Scientist: The target is a bacterial protein containing an aminotransferase class I/class II large domain, and the site lies on its helices. The binder is a nanobody.

Target sequence: MTVGRQQLSALAERLGLSCLPSATNFVNIDVGDGERARQILQQLLERDIFVRMPSKPPGDRCIRVTIGHAEDHEILIDALAEILNGLPG

Starting nanobody: QVQLQESGGGLVQSGGSLRLSCAASRNNIVFNIMGWYRQAPGNQRELVASIRLSGRTKYVDSVKGRFTISRDIAENTVYLQMNSLNPEDTAVYYCKGEARIRGERYDYWGKGTQVTVSS

The two are predicted to dock like this:
């Protein structure tokens, strides 16, 4: 659990993103604003990658990712990098 | 247009060390893979080392244990620490970045930096 959380947070940081503190089996990755979060969530779904978007501030500008196996985290971070490369700003 | 710029090459005696750097001209493109290739006179360009966004690395056998690839995400820069150099390491070293954008792969190459190892 702790190793998986650390890996996922480190991968998000490699993309220049911040994570909210978490003691649960999730990591909240801050993507800047709610429109970006919705676009990212939709594009991840198109790639069969399932994440959540918390409904209340400050989570409503984040994507919530369940901590999983290292291989799953690598798939997510590669997809996220591609999605971010295609978004404005 | 993203451009890659290598630095740190030069002349060094056998057994010496060099550190190569490669910086992207813009930091708004995330590369899924960055790497170093080299080309000696009369040879084809070959992979030396690569590093994925995840941090997973790959090395050609001839440099394992002597070279270390690393990456600085904040500076959008990749490094190659080259230790225990020998004359067979003499080559032009090229930086490569691979990015995916909207389903397509884009490869970016630097112009190269000369590394010369004298006996």
């Amino acid at each position: 659990m702790t190793v998986g959380r650390q890996q996922l947070s480190a991968l998000a940081e490699r993309l220049g993103l911040s994570c909210l503190p978490s003691a649960t089996n999730f990591v909240n990755i801050d993507v800047g604003d709610g429109e970006r979060a919705r676009q990212i969530l939709q594009q991840l779904l198109e790639r069969d990658i399932f994440v959540r978007m918390p409904s209340k501030p400050p989570g409503d500008r984040c994507i919530r990712v369940t901590i999983g196996h290292a291989e799953d985290h690598e798939i997510l971070i590669d997809a996220l990098a591609e999605i971010l490369n295609g978004l404005p700003g | 247009q993203v451009q890659l710029q290598e630095s740190g090459g030069g002349l060094v005696q056998s057994g010496g060390s060099l550190r190569l750097s490669c910086a992207a001209s813009r930091n708004n493109i995330v590369f899924n893979i960055m790497g170093w290739y080299r080309q000696a006179p009369g040879n084809q360009r070959e992979l030396v080392a690569s590093i994925r966004l995840s941090g997973r690395t790959k090395y050609v056998d001839s440099v394992k244990g002597r070279f270390t690839i690393s990456r600085d995400i904040a500076e959008n820069t990749v490094y190659l620490q080259m230790n225990s150099l020998n004359p067979e390491d003499t080559a032009v070293y090229y930086c490569k970045g691979e990015a995916r954008i909207r389903g397509e792969r884009y490869d970016y190459w630097g112009k190269g930096t000369q590394v010369t190892v004298s006996s």

How do they meet?

Colleague: The structures and the direction of each change in binding are computed predictions, unconfirmed by measurement. Numbering runs sequentially along each chain, with no antibody scheme. The target offers hydrophobic Leu15, Ile77 and Ala81 beside acidic Glu74, Asp78 and Glu82, with Arg14 and Asn85 available for hydrogen bonds. All three of the binder's CDR loops take part. Each round starts from the best design so far, the template.

Scientist: Round 1 is Asn28→Leu in the binder's CDR1, where asparagine only grazes target Asn85. What happens?

Colleague: There is a large predicted loss. The variant cannot be placed reliably on the target, so contacts offer no explanation. Perhaps a hydrophobic side chain here disturbs the loop.

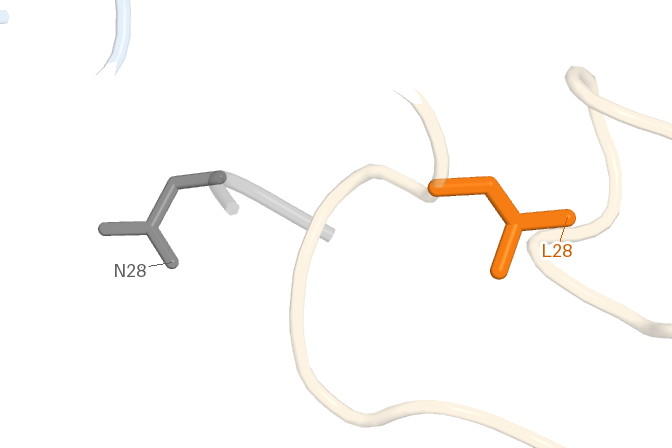
Asn28→Leu laid onto the earlier pose, old side chain gray and new orange, with no target residue (blue in other close-ups) near enough to draw. The close-ups each come from a single predicted structure, whose polar contacts are dashed; the text goes by what most predictions agree on, which may be fewer bonds.

Scientist: In CDR3, Ile101 rests against target Asn85. What about Ile101→Leu?

Colleague: The modelled interface holds steady, and the template stays. Leucine also meets Asn85, as suits a similar side chain, and contacts gained and lost elsewhere may balance out.

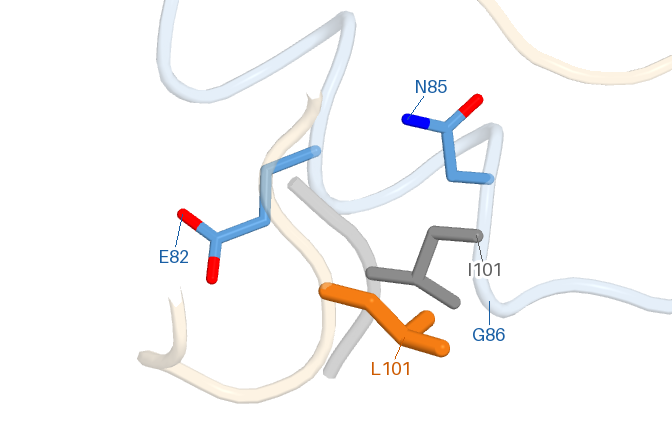
Ile101→Leu with target Glu82, Asn85 and Gly86.

Scientist: And Asn32→Tyr, replacing a CDR1 residue that hydrogen-bonds to target Asp78?

Colleague: The modelled interaction gets weaker. Tyrosine hardly contacts Asp78, and binder Arg100 loses its salt bridge to target Glu82, though binder Ser54 gains a hydrogen bond to target Glu74. The rigid ring probably fits poorly here.

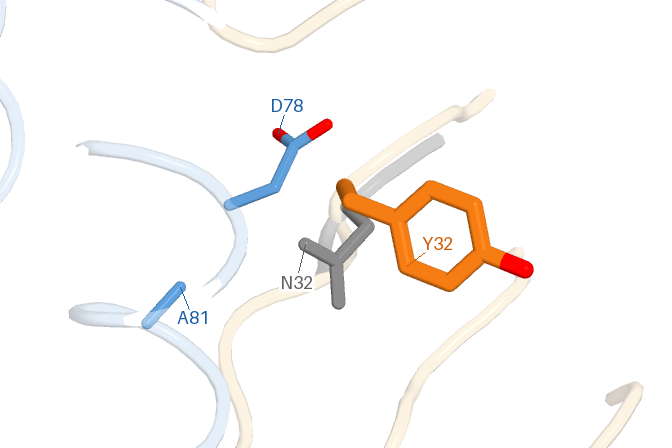
Asn32→Tyr with target Asp78 and Ala81.

Scientist: Round 4 is Leu53→Gly + Ile101→Ser. Leu53 in CDR2 lies against target Leu15 and Ile77, and Ile101 against target Asn85. How does the pair fare?

Colleague: The modelled interface deteriorates sharply, leaving no trustworthy arrangement of the complex. Uncovering the hydrophobic patch is a plausible cause, but neither edit can be blamed alone.

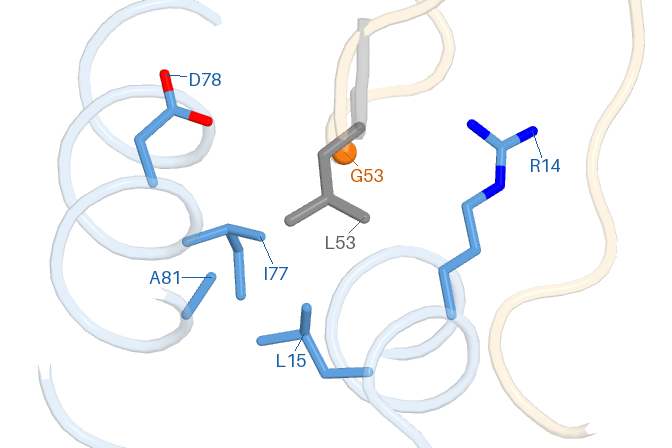
Leu53→Gly with target Arg14, Leu15, Ile77, Asp78 and Ala81.

Scientist: What if Asn32→Arg replaces the asparagine bonded to target Asp78?

Colleague: Predicted binding is about the same, so asparagine stays. Arginine leans on Asp78 and forms a salt bridge with it, while binder Arg52 and Ser54 gain polar contacts with target Glu74. The cost of ordering and desolvating arginine may offset these.

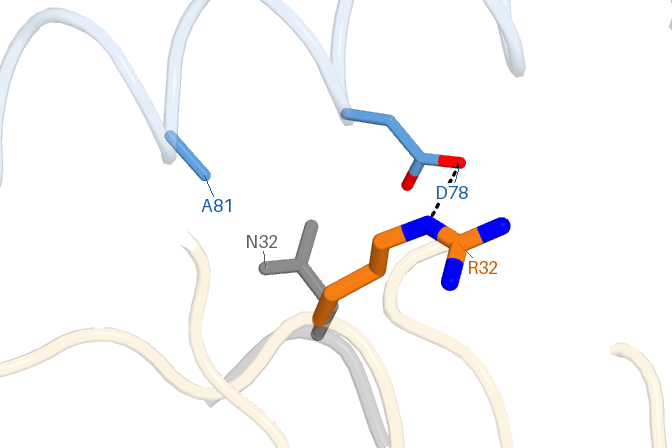
Asn32→Arg beside target Asp78 and Ala81.

Scientist: Round 6 is Leu53→Ile, at the residue covering target Leu15 and Ile77. Does the isomer matter?

Colleague: The modelled interface improves, and Ile53 enters the template. It keeps those hydrophobic contacts and adds a backbone hydrogen bond to target Arg14. Branching closer to the backbone may settle the loop against the patch.

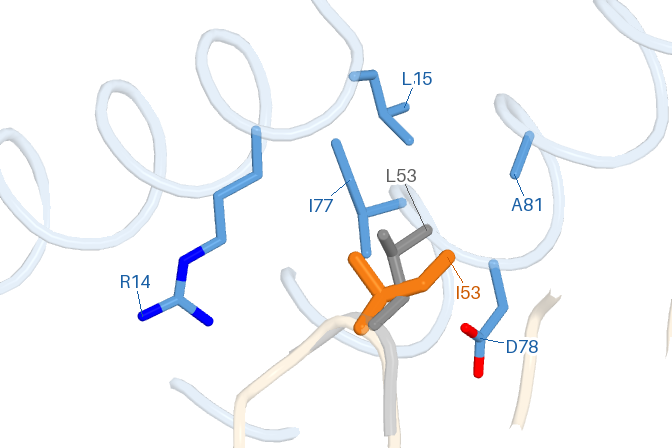
Leu53→Ile among target Arg14, Leu15, Ile77, Asp78 and Ala81.

Scientist: Gly103 in CDR3 makes a backbone hydrogen bond to target Glu82. What does Gly103→Ser do?

Colleague: The prediction is essentially unchanged, and glycine remains. Serine keeps that bond, and its side chain appears to add nothing.

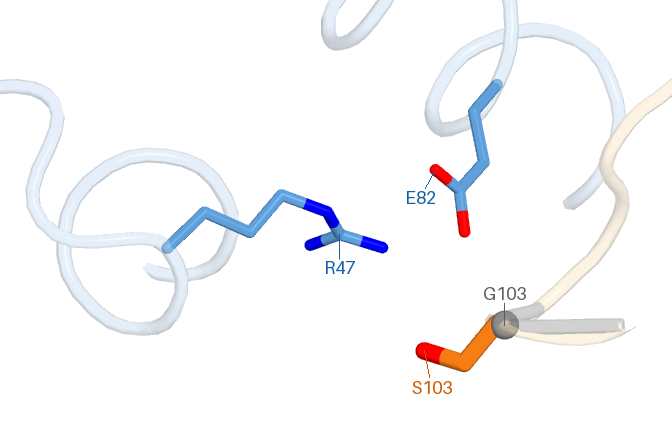
Gly103→Ser with target Arg47 and Glu82.

Scientist: Ser54 in CDR2 sits against target Glu74 and has a backbone hydrogen bond to target Arg14. How about Ser54→Lys?

Colleague: The modelled interaction gets much weaker. No dependable binding position emerges. Although a positive charge might seem to suit Glu74, lysine may be too long for this spot, and could be repelled by Arg14.

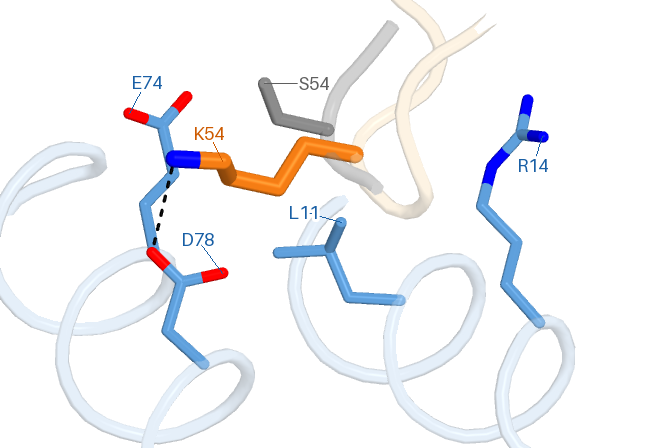
Ser54→Lys with target Leu11, Arg14, Glu74 and Asp78.

Scientist: Round 9 is Val30→Ile + Gly103→Lys. Val30 in CDR1 touches target Leu15 and Ala81, with a backbone hydrogen bond to Asn85, and Gly103 has its bond to target Glu82. What is the result?

Colleague: A predicted gain, and both edits are carried forward. Their old contacts persist. Ile30 also reaches target Leu84, while Lys103 lies along target Arg47 and forms a salt bridge with Glu46. Binder Ile29 loses touch with target Asn85. Fuller hydrophobic packing or the new charge pair could be responsible, but their effects are not separated.

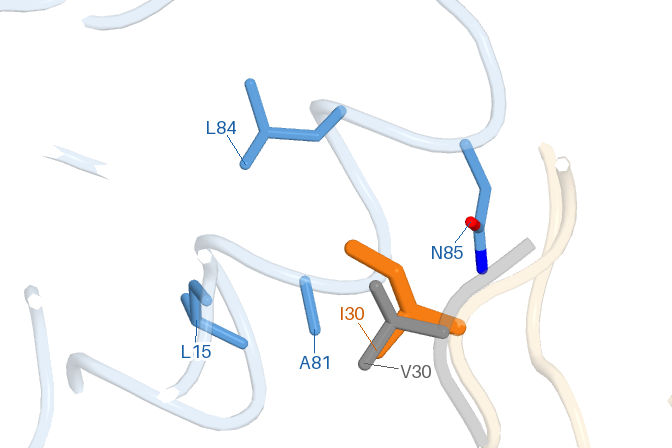
Val30→Ile with target Leu15, Ala81, Leu84 and Asn85.

Scientist: In this template, binder Asn32 hydrogen-bonds to the backbone of target Asp78. What follows from Asn32→Gln?

Colleague: The modelled interaction gets stronger, so the template takes Gln32. Glutamine retains the bond and also packs against Asp78. Its extra methylene probably allows closer contact without tyrosine's bulk or arginine's charge.

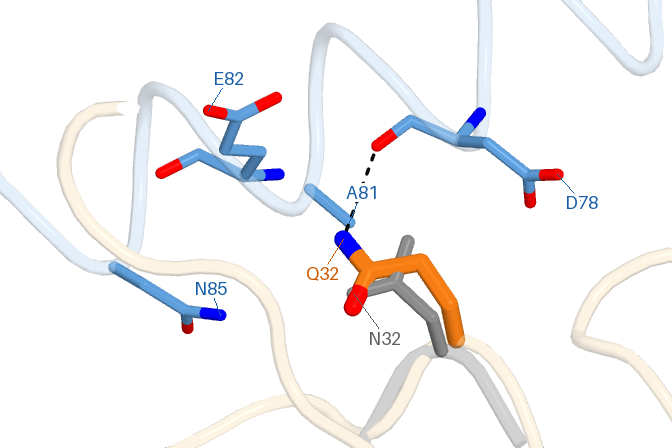
Asn32→Gln with target Asp78, Ala81, Glu82 and Asn85.

Scientist: Arg56 in CDR2 forms a salt bridge with target Glu74. What about Arg56→Pro?

Colleague: That brings a predicted loss. Proline touches Glu74 but cannot pair with its charge. Other contacts shift too: binder Gln32 leaves target Asp78 for Ala81, and binder Ile53 loses target Ile77. Both the missing charge and a reshaped loop may contribute.

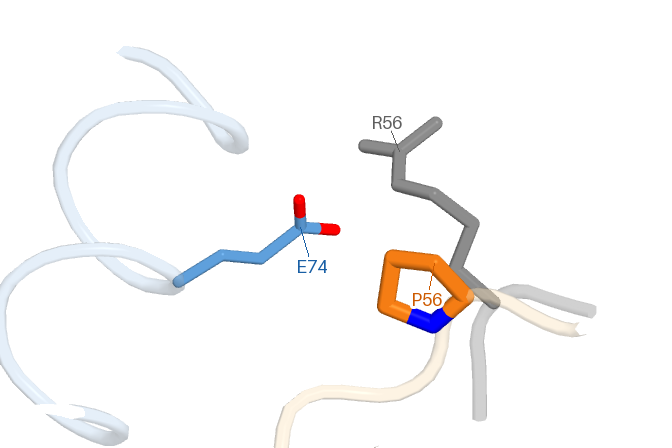
Arg56→Pro beside target Glu74.

Scientist: Round 12 is Asn28→Arg, at the CDR1 position that just brushes target Asn85. How does it go?

Colleague: The modelled interface is no better or worse, and Asn28 stays. Arginine reaches target Gly89 without evident benefit. Given leucine's result on an earlier template, this position may simply prefer polar residues.

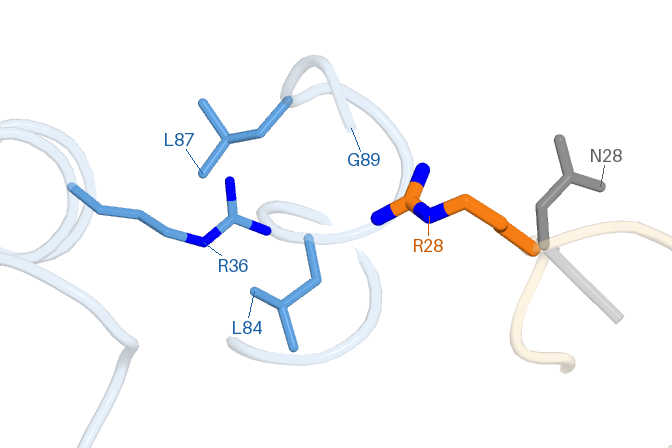
Asn28→Arg with target Arg36, Leu84, Leu87 and Gly89.

Scientist: Arg102 in CDR3 rests on target Gly86 and hydrogen-bonds to its backbone. And with Arg102→His?

Colleague: Predicted binding stays level, so the template is unchanged. Histidine still rests on Gly86 but lacks the hydrogen bond, suggesting that bond contributes little.

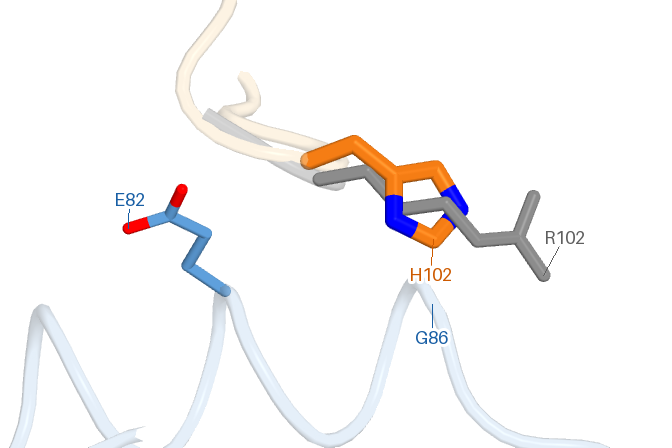
Arg102→His with target Glu82 and Gly86.

Scientist: What of Glu104→Gln, where the CDR3 glutamate scarcely meets target Glu82?

Colleague: There is no appreciable predicted change, and the edit is left behind. Glutamine is just as marginal a contact, so there was probably little repulsion to relieve.

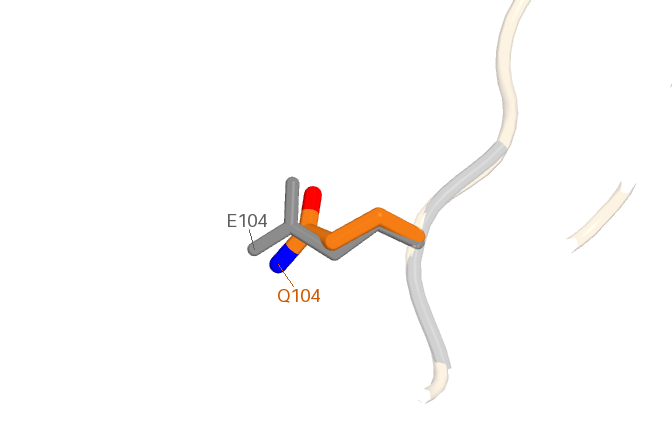
Glu104→Gln, with no target residue near enough to draw.

Scientist: Round 15 is Ile53→Glu. The binder's isoleucine covers target Leu15 and Ile77 and makes a backbone hydrogen bond to Arg14. What happens?

Colleague: The modelled interface deteriorates. Glutamate gives up those contacts and sits against the like-charged target Asp78. Binder Gln32 loses its hold on Asp78, although binder Arg100 gains a salt bridge there. Lost hydrophobic packing and charge repulsion are the likely causes.

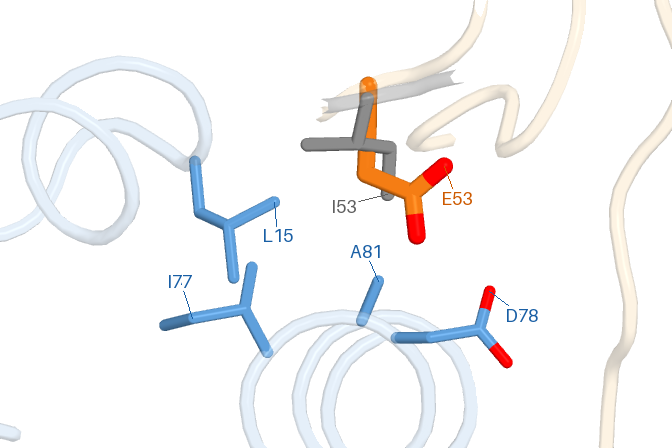
Ile53→Glu with target Leu15, Ile77, Asp78 and Ala81.

Scientist: Arg100 in CDR3 lies against target Glu82, forms a salt bridge with it, and has a backbone hydrogen bond to Asn85. How does Arg100→Gln fare?

Colleague: The modelled interaction is about as strong as before, and arginine is retained. Glutamine preserves the packing and backbone bond, so the salt bridge appears dispensable.

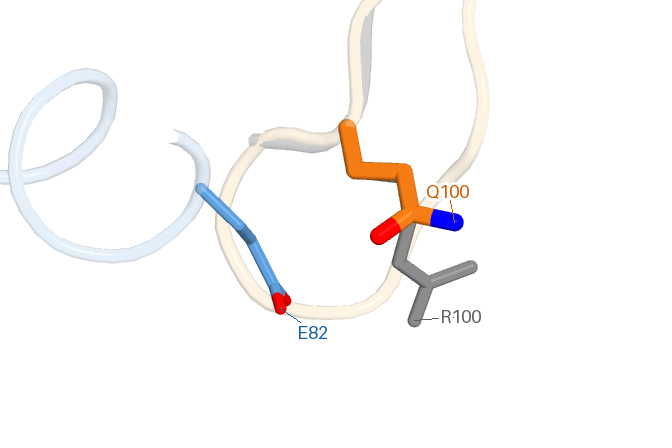
Arg100→Gln beside target Glu82.

Scientist: What about Ser54→Leu, where the binder's serine touches target Glu74 and has its backbone bond to Arg14?

Colleague: The result is a predicted loss. Leucine contacts target Leu11, His73, Glu74 and Ile77, yet the bond to Arg14 disappears. A bulky side chain may displace the backbone, costing more than the added packing returns.

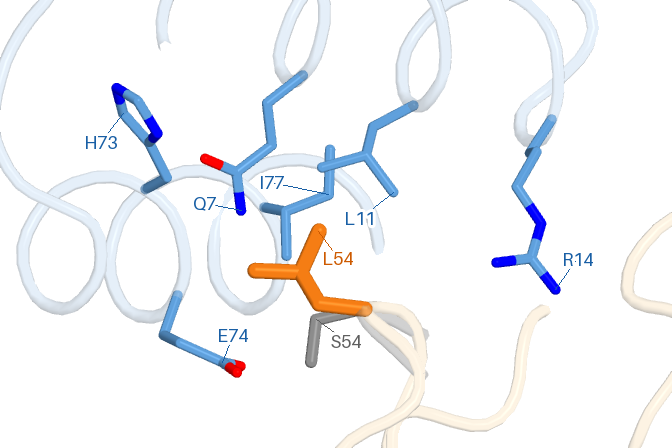
Ser54→Leu among target Gln7, Leu11, Arg14, His73, Glu74 and Ile77.

Scientist: Round 18 is Gln32→Asn + Ser54→Thr. Binder Gln32 packs against target Asp78 and bonds to its backbone, while Ser54 engages target Arg14 and Glu74. What do they do together?

Colleague: The modelled interaction gets weaker. Asn32 hydrogen-bonds to both the backbone and side chain of Asp78 but loses the packing. Thr54 keeps serine's contacts, touches target Leu11 and hydrogen-bonds to Glu74. Undoing round 10 could account for the loss, so threonine's own effect is uncertain.

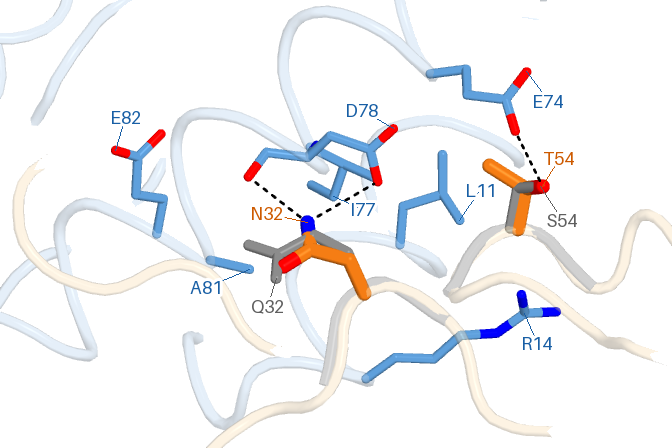
Gln32→Asn + Ser54→Thr with target residues including Leu11, Arg14, Glu74 and Asp78.

Scientist: Binder Lys103 now lies along target Arg47 and keeps its backbone bond to Glu82. What does Lys103→Arg bring?

Colleague: Neither a predicted gain nor a loss, so lysine stays. Arginine makes the same contacts while placing its charge near Arg47, apparently at little net cost.

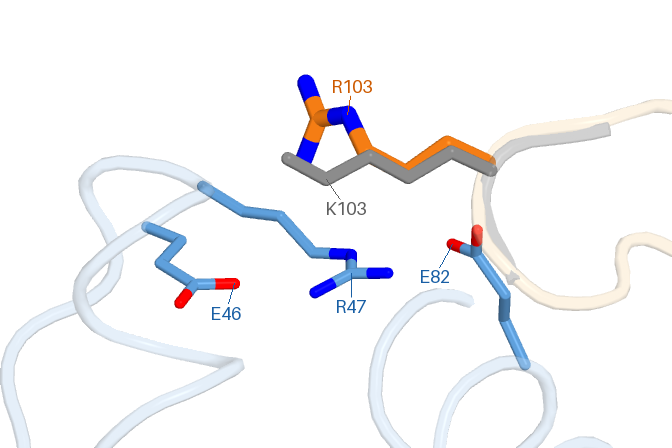
Lys103→Arg with target Glu46, Arg47 and Glu82.

Scientist: Which design comes out best overall?

Colleague: The template from round 10, carrying Val30→Ile + Asn32→Gln + Leu53→Ile + Gly103→Lys. It shows a large predicted gain over the start, with moderate confidence in the modelled interface.

Its sequence: QVQLQESGGGLVQSGGSLRLSCAASRNNIIFQIMGWYRQAPGNQRELVASIRISGRTKYVDSVKGRFTISRDIAENTVYLQMNSLNPEDTAVYYCKGEARIRKERYDYWGKGTQVTVSS

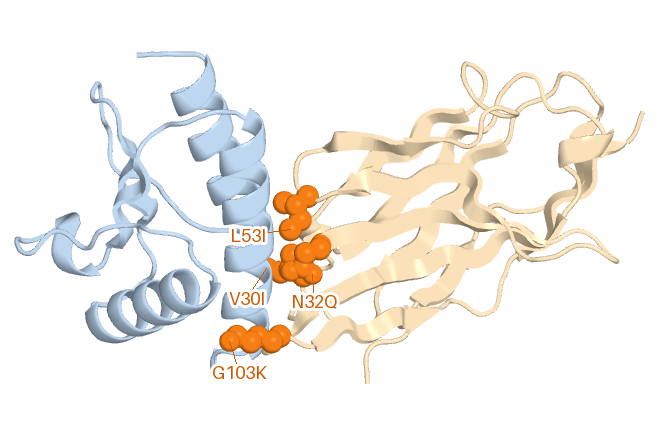
The whole final complex, target pale blue and binder pale orange, with side chains that differ from the start as orange spheres.

Scientist: So what does this target want from a binder?

Colleague: The predictions favor branched hydrophobic side chains at binder positions 30 and 53, covering target Leu15, Ile77 and Ala81, and a neutral, flexible glutamine at 32 against target Asp78. Ile53 and Gln32 each have support from a single edit. Ile30 and Lys103 are supported only as a pair, and their contacts with target Leu84 and Glu46 are absent from the final model.

Around that core, they favor a small serine at binder position 54, preserving the backbone bond to target Arg14, and arginine at 56, facing target Glu74. CDR3 positions 100 to 103 hold target Glu82, Asn85 and Gly86 largely through packing and backbone hydrogen bonds, and tolerate the single edits tried there.

On the binder, the predictions argue against leucine at 28, tyrosine at 32, an acid at 53, large side chains at 54 and proline at 56. An added salt bridge need not improve predicted binding, even at this acidic site, where a close fit that preserves the backbone bonds appears to matter more.